# A minibinder against ribosomal protein bS6

The starting design is a 92-residue helical minibinder that lays its fourth helix across the β-strands of small ribosomal subunit protein bS6 from Nitrospirota, with its first helix and a central loop alongside. Every structure and outcome here is computed rather than measured.

Target: MNGYETIFIVKPSLSDEEVAKITEKIKGVIQKAGGEVVVTENWGKKKLAYEVRKEKKGTYLIAHFKGTGTTVSELERSYRLDESIIKFITIKIEDEQLGKTLPARDEKPVSSFRDRESVGGR

Starting design: EEEEEEEEKSIKELILKAFKKLLKKFKGEEKEAIKKFMEEQGLSDPSNKKDFSVNNLDEDKLSKYIPDKSLRKEVKAFIKNVKKEVKKKFLQ

Predicted starting complex, target first:
């Protein structure tokens, strides 16, 4: 079993309820394909760098899960069939990254690779 | 339709450019070992989209091609950085 991060973007016209339903559908797809969902997050509406399927914005949804390459194949097949999902990516990640879905936004005032004291000096 | 294909091509091109920079650091057998890893990952031709998947870019498979532990460690770190850059491009 490998760790994965999947990010999928849905049409901005979806209501919060519709977003929740698609999130549950995606979790069900992962589970049915032998995977285990670790965490899901909704990062909200964001502008796209370029227009995708005539949308200039999208709602960003993130999940971390354990699974296999088959899990990923079934997940991405489901993405392609869902007209509400406009863009997606899935990346194998290390176990230490599982569950850490927040981007390294800066709740830490220091820029992360500044010097040797930022990590090892604990 | 054409835009979806262009985006996948753009991410693959980013990854290929990064690996070409990595290859400039190495010569001889080390360079050829890294090239062979790239071919097995489907990175030999940017126009061939059907063989590549970023979720299959798996640094744990480096031992098949790169027996030297020190070189594997260096290439693993490089791959982690490539995945970061791919994620950034996707999120742009």
């Amino acid at each position: 079993m490998n760790g994965y991060e999947t990010i999928f973007i849905v049409k901005p016209s979806l209501s919060d309820e519709e977003v929740a339903k698609i999130t549950e559908k995606i979790k069900g797809v992962i589970q049915k394909a032998g995977g285990e969902v670790v965490v899901t997050e909704n990062w909200g509406k964001k502008k796209l760098a370029y227009e995708v399927r005539k949308e200039k914005k999208g709602t960003y949804l993130i999940a971390h899960f354990k699974g296999t390459g088959t899990t990923v194949s079934e997940l991405e097949r489901s993405y392609r069939l869902d007209e509400s999902i406009i863009k997606f990516i899935t990346i194998k990640i290390e176990d230490e990254q599982l569950g850490k879905t927040l981007p390294a936004r800066d709740e830490k005032p220091v820029s992360s690779f500044r010097d040797r004291e930022s990590v090892g000096g604990r | 339709e054409e835009e979806e294909e262009e985006e996948e091509k753009s991410i693959k091109e980013l990854i290929l450019k990064a690996f070409k920079k990595l290859l400039k650091k190495f010569k001889g057998e080390e360079k050829e070992a890294i090239k062979k890893f790239m071919e097995e990952q489907g990175l030999s031709d940017p126009s061939n989209k059907k063989d590549f998947s970023v979720n299959n870019l798996d640094e744990d498979k480096l031992s098949k091609y790169i027996p030297d532990k020190s070189l594997r460690k260096e290439v693993k770190a490089f791959i982690k950085n490539v995945k970061k850059e791919v994620k950034k491009k996707f999120l742009q």

Binder F90 and L91 cover a hydrophobic patch around target I7, with salt bridges nearby. Each step mutates the baseline, the best design so far.

## Helix 4 and the flanking charges

Step 1 changes K to Y at position 83 and K to N at position 87. Binder K83 rests on target I91 and hydrogen-bonds to the K92 backbone, while binder K87 pairs with target E5. Predicted binding is severely impaired, and no reliable pose emerges. Both lysines offer reach and charge, so either loss could matter.

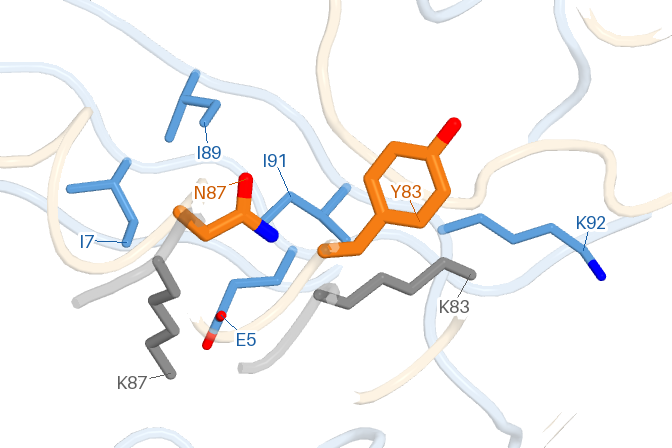
K83Y and K87N overlaid on the earlier pose near target E5, I91 and K92, with old side chains gray, new ones orange and target residues blue. Only one of the repeated predictions is pictured each time, with dashes for its possible hydrogen bonds; the text follows the consensus of the predictions, so the two can differ.

Step 2 changes E to R at position 7 and K to S at position 80, which contact target Y50 and K87, and target E94, respectively. The predicted change is neutral. The pose shifts, the arginine only grazes the target and the serine loses contact, suggesting that neither original salt bridge is essential.

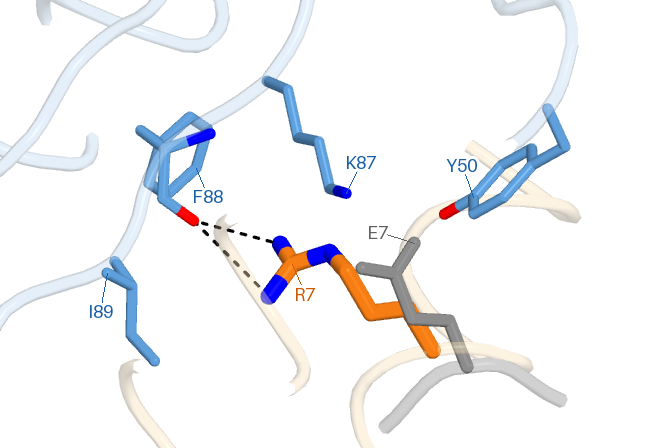
E7R near target Y50, K87 and F88, with the old binder overlaid on the new pose.

Step 3 changes E to D at position 7, D to E at position 58 and V to A at position 86. Binder D58 pairs with target K92, and V86 brushes target I89. The variant underperforms the baseline in prediction and docks uncertainly. Charges are conserved, so altered reach or packing may be responsible.

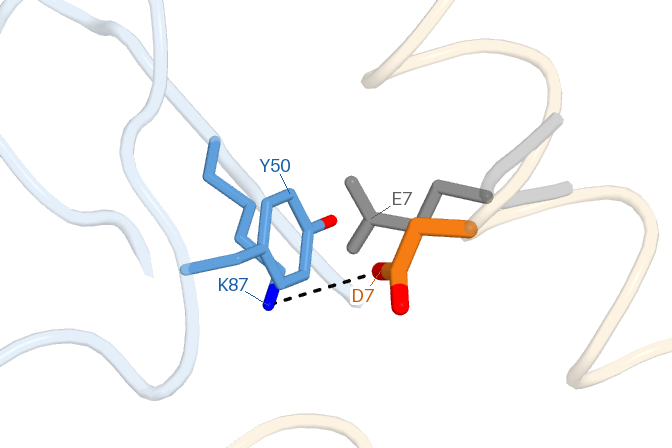
E7D beside target Y50 and K87.

Step 4 changes A to E at position 33 and K to R at position 88, neither steadily touching the target. The predicted outcome is an improvement, and this becomes the baseline. Neither new residue makes steady contact either, so any effect seems indirect. Binder E3 now reaches target V52 and R53.

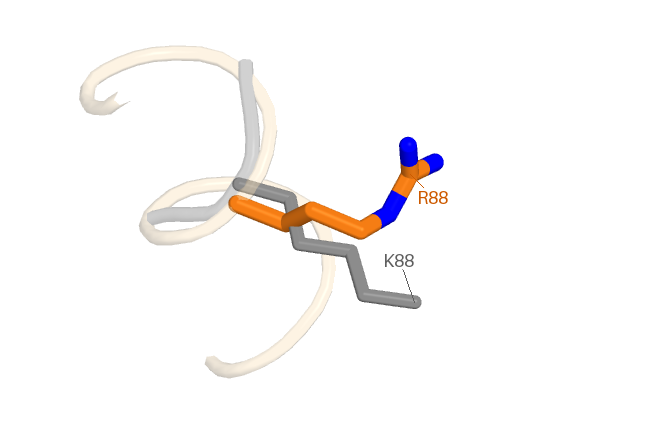
K88R, with no target residue close enough to draw.

## The hydrophobic patch and its rim

Step 5 changes E to A at position 59, near the like-charged target E94, and L to K at position 91, which sits against target I7, W43 and Y60. Much predicted affinity is lost, with no dependable pose. Putting a charge into that nonpolar patch is the likelier cause.

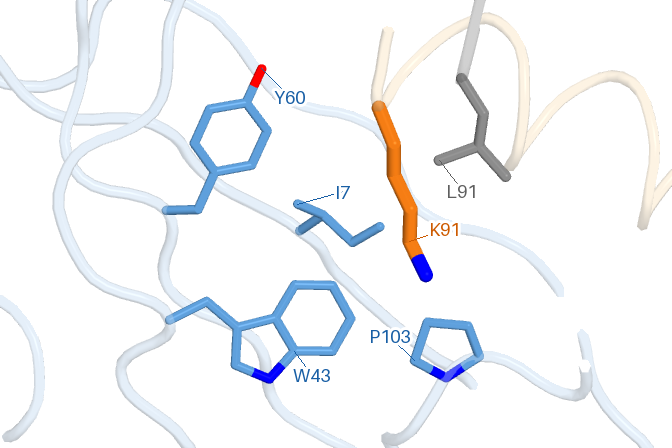
L91K among target I7, W43 and Y60.

Step 6 changes E to T at position 4, L to F at position 57 and F to R at position 90. Binder E4 now pairs with target R80, L57 skims target K92, and F90 covers target I7, I9, F88 and I89. The combination strongly disfavors modelled binding and leaves the pose unresolved. Arginine seems a poor substitute for that ring, though it is not tested alone.

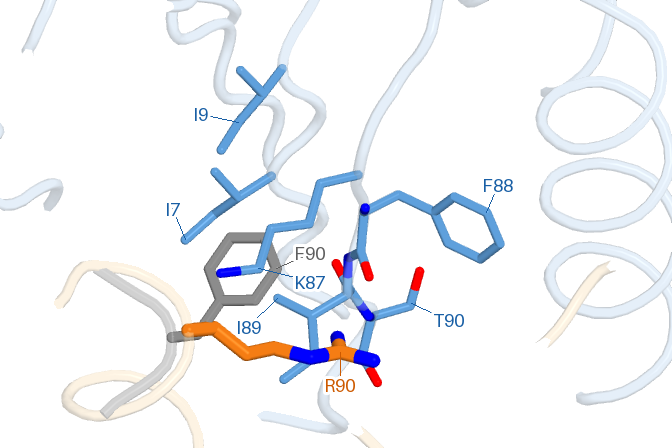
F90R overlaid on the earlier pose, by target I7, I9, F88 and I89.

Step 7 changes E to S at position 4, E to P at position 8, K to H at position 87 and Q to L at position 92. The glutamates face target R80, the lysine pairs with target E5, and the glutamine's backbone bonds to target A49. Predicted binding is badly impaired, with no settled placement. Lost salt bridges and a proline in helix 1 are both plausible causes.

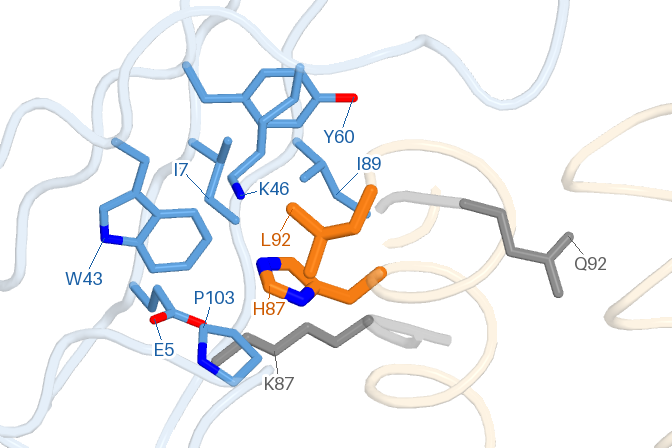
K87H and Q92L near target E5, I7 and W43.

Step 8 changes S to K at position 10, V to I at position 54, K to R at position 84 and K to R at position 87. Only binder V54, on target I89, and K87, on target E5 and I7, make steady contact. The prediction is an improvement, and all four are carried forward. The isoleucine touches target I89 and I91, and R87 keeps the E5 salt bridge. Extra nonpolar bulk with charge preserved may help, but the credit cannot be divided.

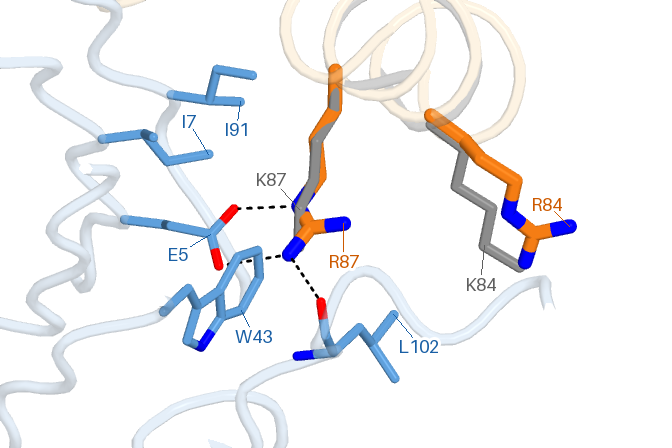
K84R and K87R near target E5, I91 and L102.

## Helix 1 and the central loop

Step 9 changes E to K at position 4, D to Y at position 58 and K to E at position 80, which pair with target R80, K92 and E94 respectively. The variant falls far below the baseline in prediction. The pose shifts, with binder K4 near target R53 and binder E80 near target E94. Trading salt bridges for like-charge neighbors probably outweighs the lysine's new backbone hydrogen bonds.

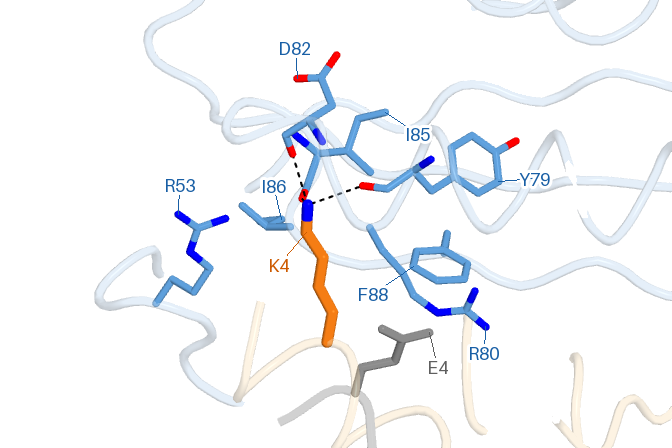
E4K among target R53, Y79, R80 and F88.

Step 10 changes N to S at position 55, V to L at position 75 and K to R at position 76. Binder N55 contacts target V72, E76 and T90, V75 has no steady partner, and K76 pairs with target E94. The predicted outcome is an improvement, giving a new baseline. Binder S55 keeps the backbone bond to target T90, R76 keeps the salt bridge, and L75 just reaches target F113. These small differences do not clearly explain the gain, although the baseline now engages the target's C-terminal stretch.

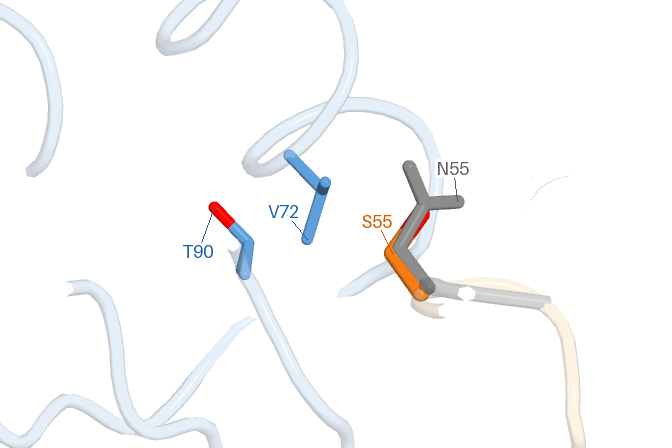
N55S beside target V72 and T90, with the old binder overlaid on the new pose.

## The target's C-terminal stretch

Step 11 changes L to A at position 22 and K to N at position 80, which lie against target F113 and V110 respectively. Predicted affinity is neither gained nor lost. The alanine still touches F113 and the asparagine hydrogen-bonds to target E94, which may compensate.

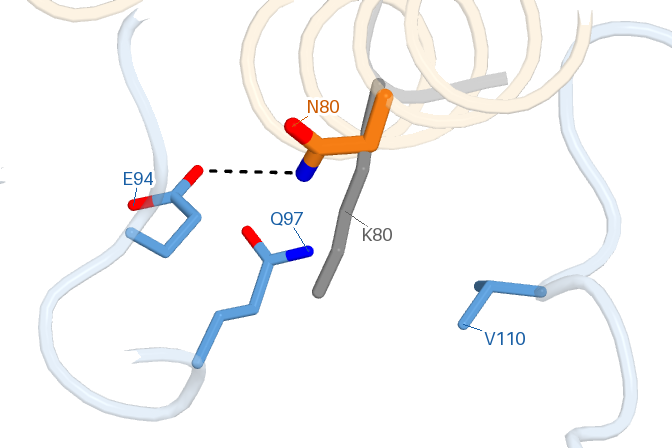
K80N near target E94, Q97 and V110.

Step 12 changes K to Q at position 21, L to E at position 22, N to Q at position 81 and K to Y at position 83. Binder K21 is free, while L22, N81 and K83 contact target F113, V110 and I91 respectively. The set heavily disfavors predicted binding and yields no trustworthy pose. Tyrosine at 83 recurs from step 1, but a charge beside target F113 could also hurt.

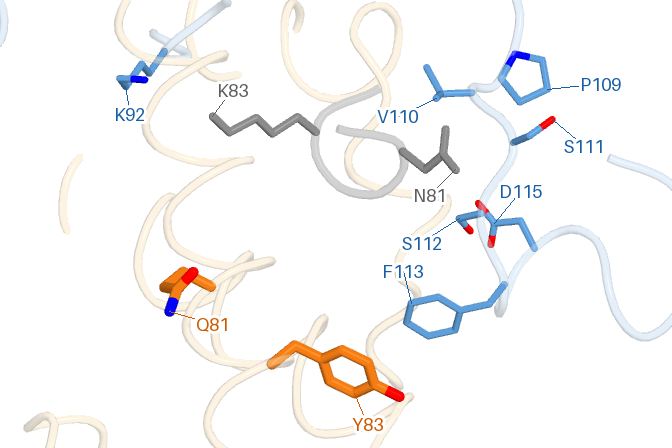
N81Q and K83Y overlaid on the earlier pose, near target K92, V110 and F113.

Step 13 changes E to W at position 1, K to N at position 80, K to Q at position 83 and R to V at position 87. Binder E1 is free, K80 and K83 touch target V110 and I91, and R87 bridges target E5 and E107. Modelled binding is greatly impaired, and placement is uncertain. Asparagine at 80 is tolerated in step 11, so suspicion falls on the charges lost at 83 and 87.

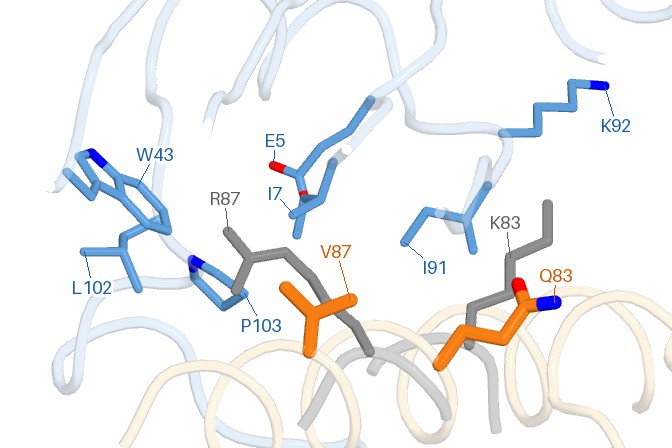
K83Q and R87V near target E5, I91, K92 and L102.

Step 14 changes L to A at position 22 and F to L at position 26, both against target F113. The prediction is a large setback. Both contacts vanish, the pose shifts and binder E4 loses target R80. Given step 11, losing the ring probably matters, alone or together with the leucine.

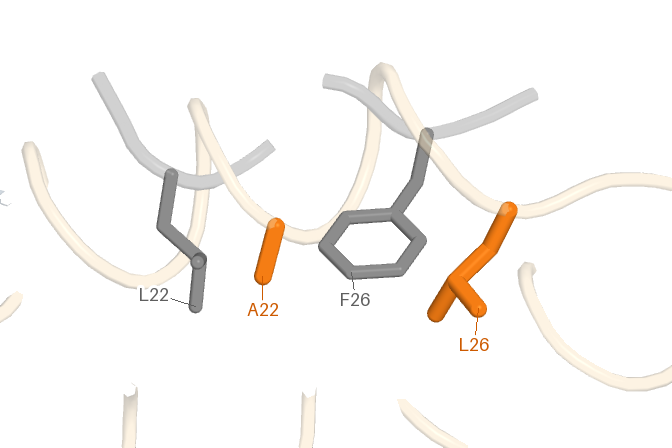
L22A and F26L with the old binder overlaid on the new pose and no target residue close enough to draw.

## Around the edges of the interface

Step 15 changes E to M at position 7, K to F at position 12 and E to P at position 59. Binder E7 bonds to target Y50 and K87, K12 is free, and E59 neighbors target E94. Predicted binding parallels the baseline. The methionine leans on target K87 and the phenylalanine finds no partner. Position 7 again seems not to need its charge.

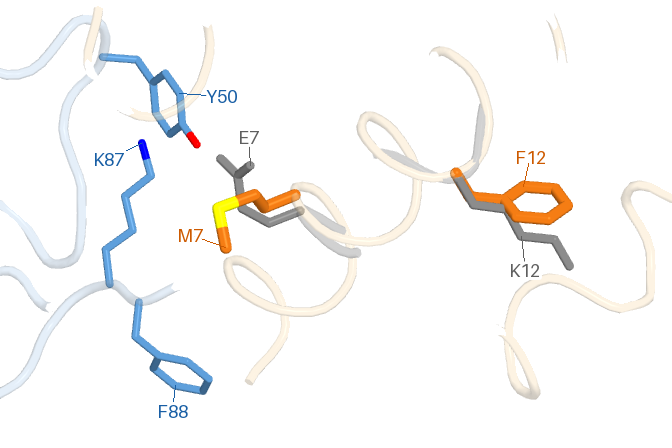
E7M and K12F, with target Y50, K87 and F88.

Step 16 changes E to Y at position 59, L to I at position 75, N to H at position 81 and R to K at position 84. The first two lie near target E94 and F113, while N81 and R84 hydrogen-bond to the backbone of target V110 and E107. The predicted outcome is a steep decline. The tyrosine bonds to E94 and the histidine touches F113, but the isoleucine and lysine lose contact. Both backbone bonds disappear, probably loosening the C-terminal stretch.

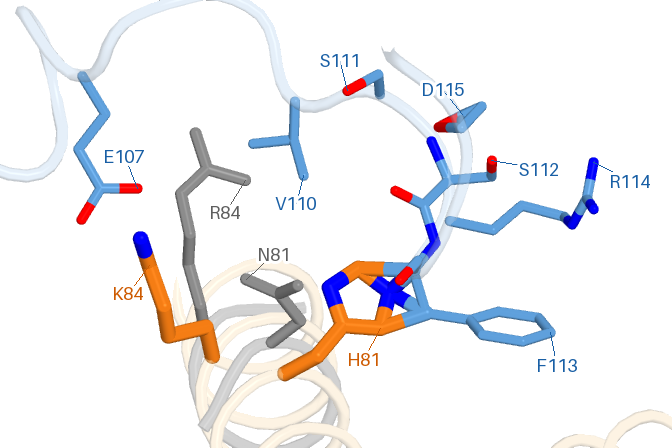
N81H and R84K along target E107, V110 and F113.

Step 17 changes K to Q at position 20, away from the target, and K to N at position 80, on target V110. Predicted affinity holds about level. The asparagine again bonds to target E94, apparently an even exchange.

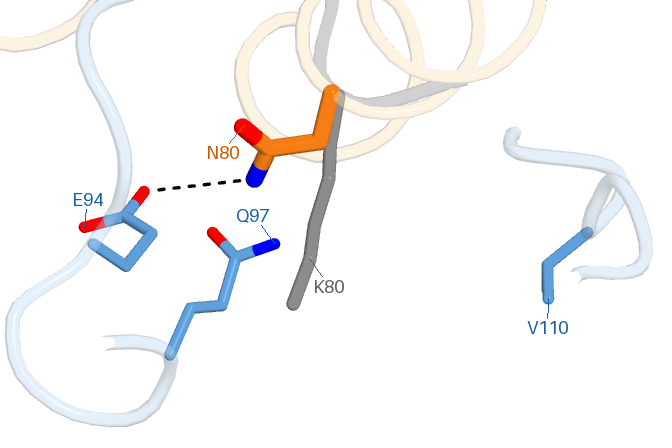
K80N beside target E94, Q97 and V110.

Step 18 changes L to A at position 22, F to L at position 26 and D to K at position 60, which contact target F113 or, for D60, K92. The combination strongly disfavors predicted binding. The pose shifts and all three lose contact. The first two already fare poorly in step 14, so the charge reversal cannot be judged separately.

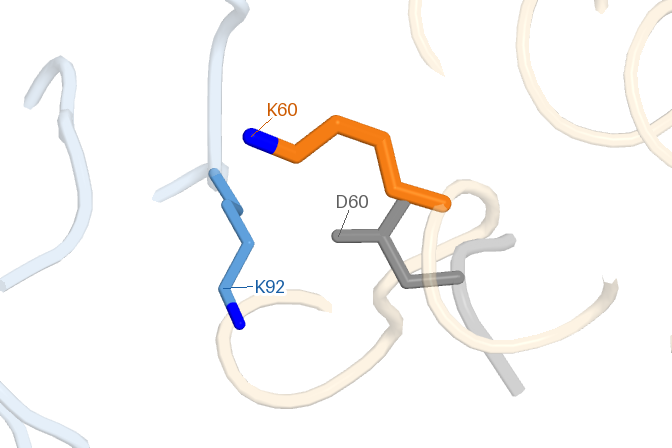
D60K near target K92.

## What the target wants

The best design comes from step 10 and includes the mutations of steps 4 and 8. It is predicted to bind far better than the start, with a confidently modelled interface.

Final design: EEEEEEEEKKIKELILKAFKKLLKKFKGEEKEEIKKFMEEQGLSDPSNKKDFSISNLDEDKLSKYIPDKSLRKELRAFIKNVKREVRRKFLQ

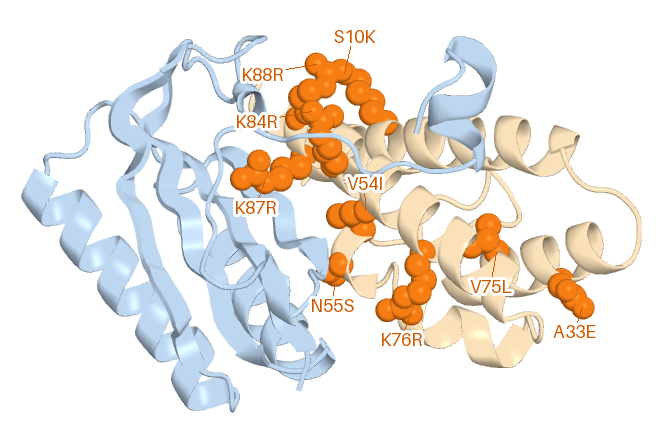
The final complex, with the target pale blue, the binder pale orange and side chains that differ from the start as orange spheres.

Because mutations come in groups, individual preferences are inferences. The predictions favor hydrophobic binder residues at 90 and 91 over target I7, an aliphatic one at 54 on target I89, and an aromatic ring at 26 against target F113. They favor long basic side chains at 83 and 87, reaching the target's K92 backbone and E5, and binder N81 and R84 holding the backbone of the C-terminal stretch. The final design also sets acids at 4, 58 and 60 against target R80 and K92, and binder R76 against target E94.

Binder positions 7 and 80 accept some variety. The predictions argue against charges in the hydrophobic patch, reversing several salt bridges together, dropping the basic residues at 83 and 87, and shrinking 22 and 26 at once.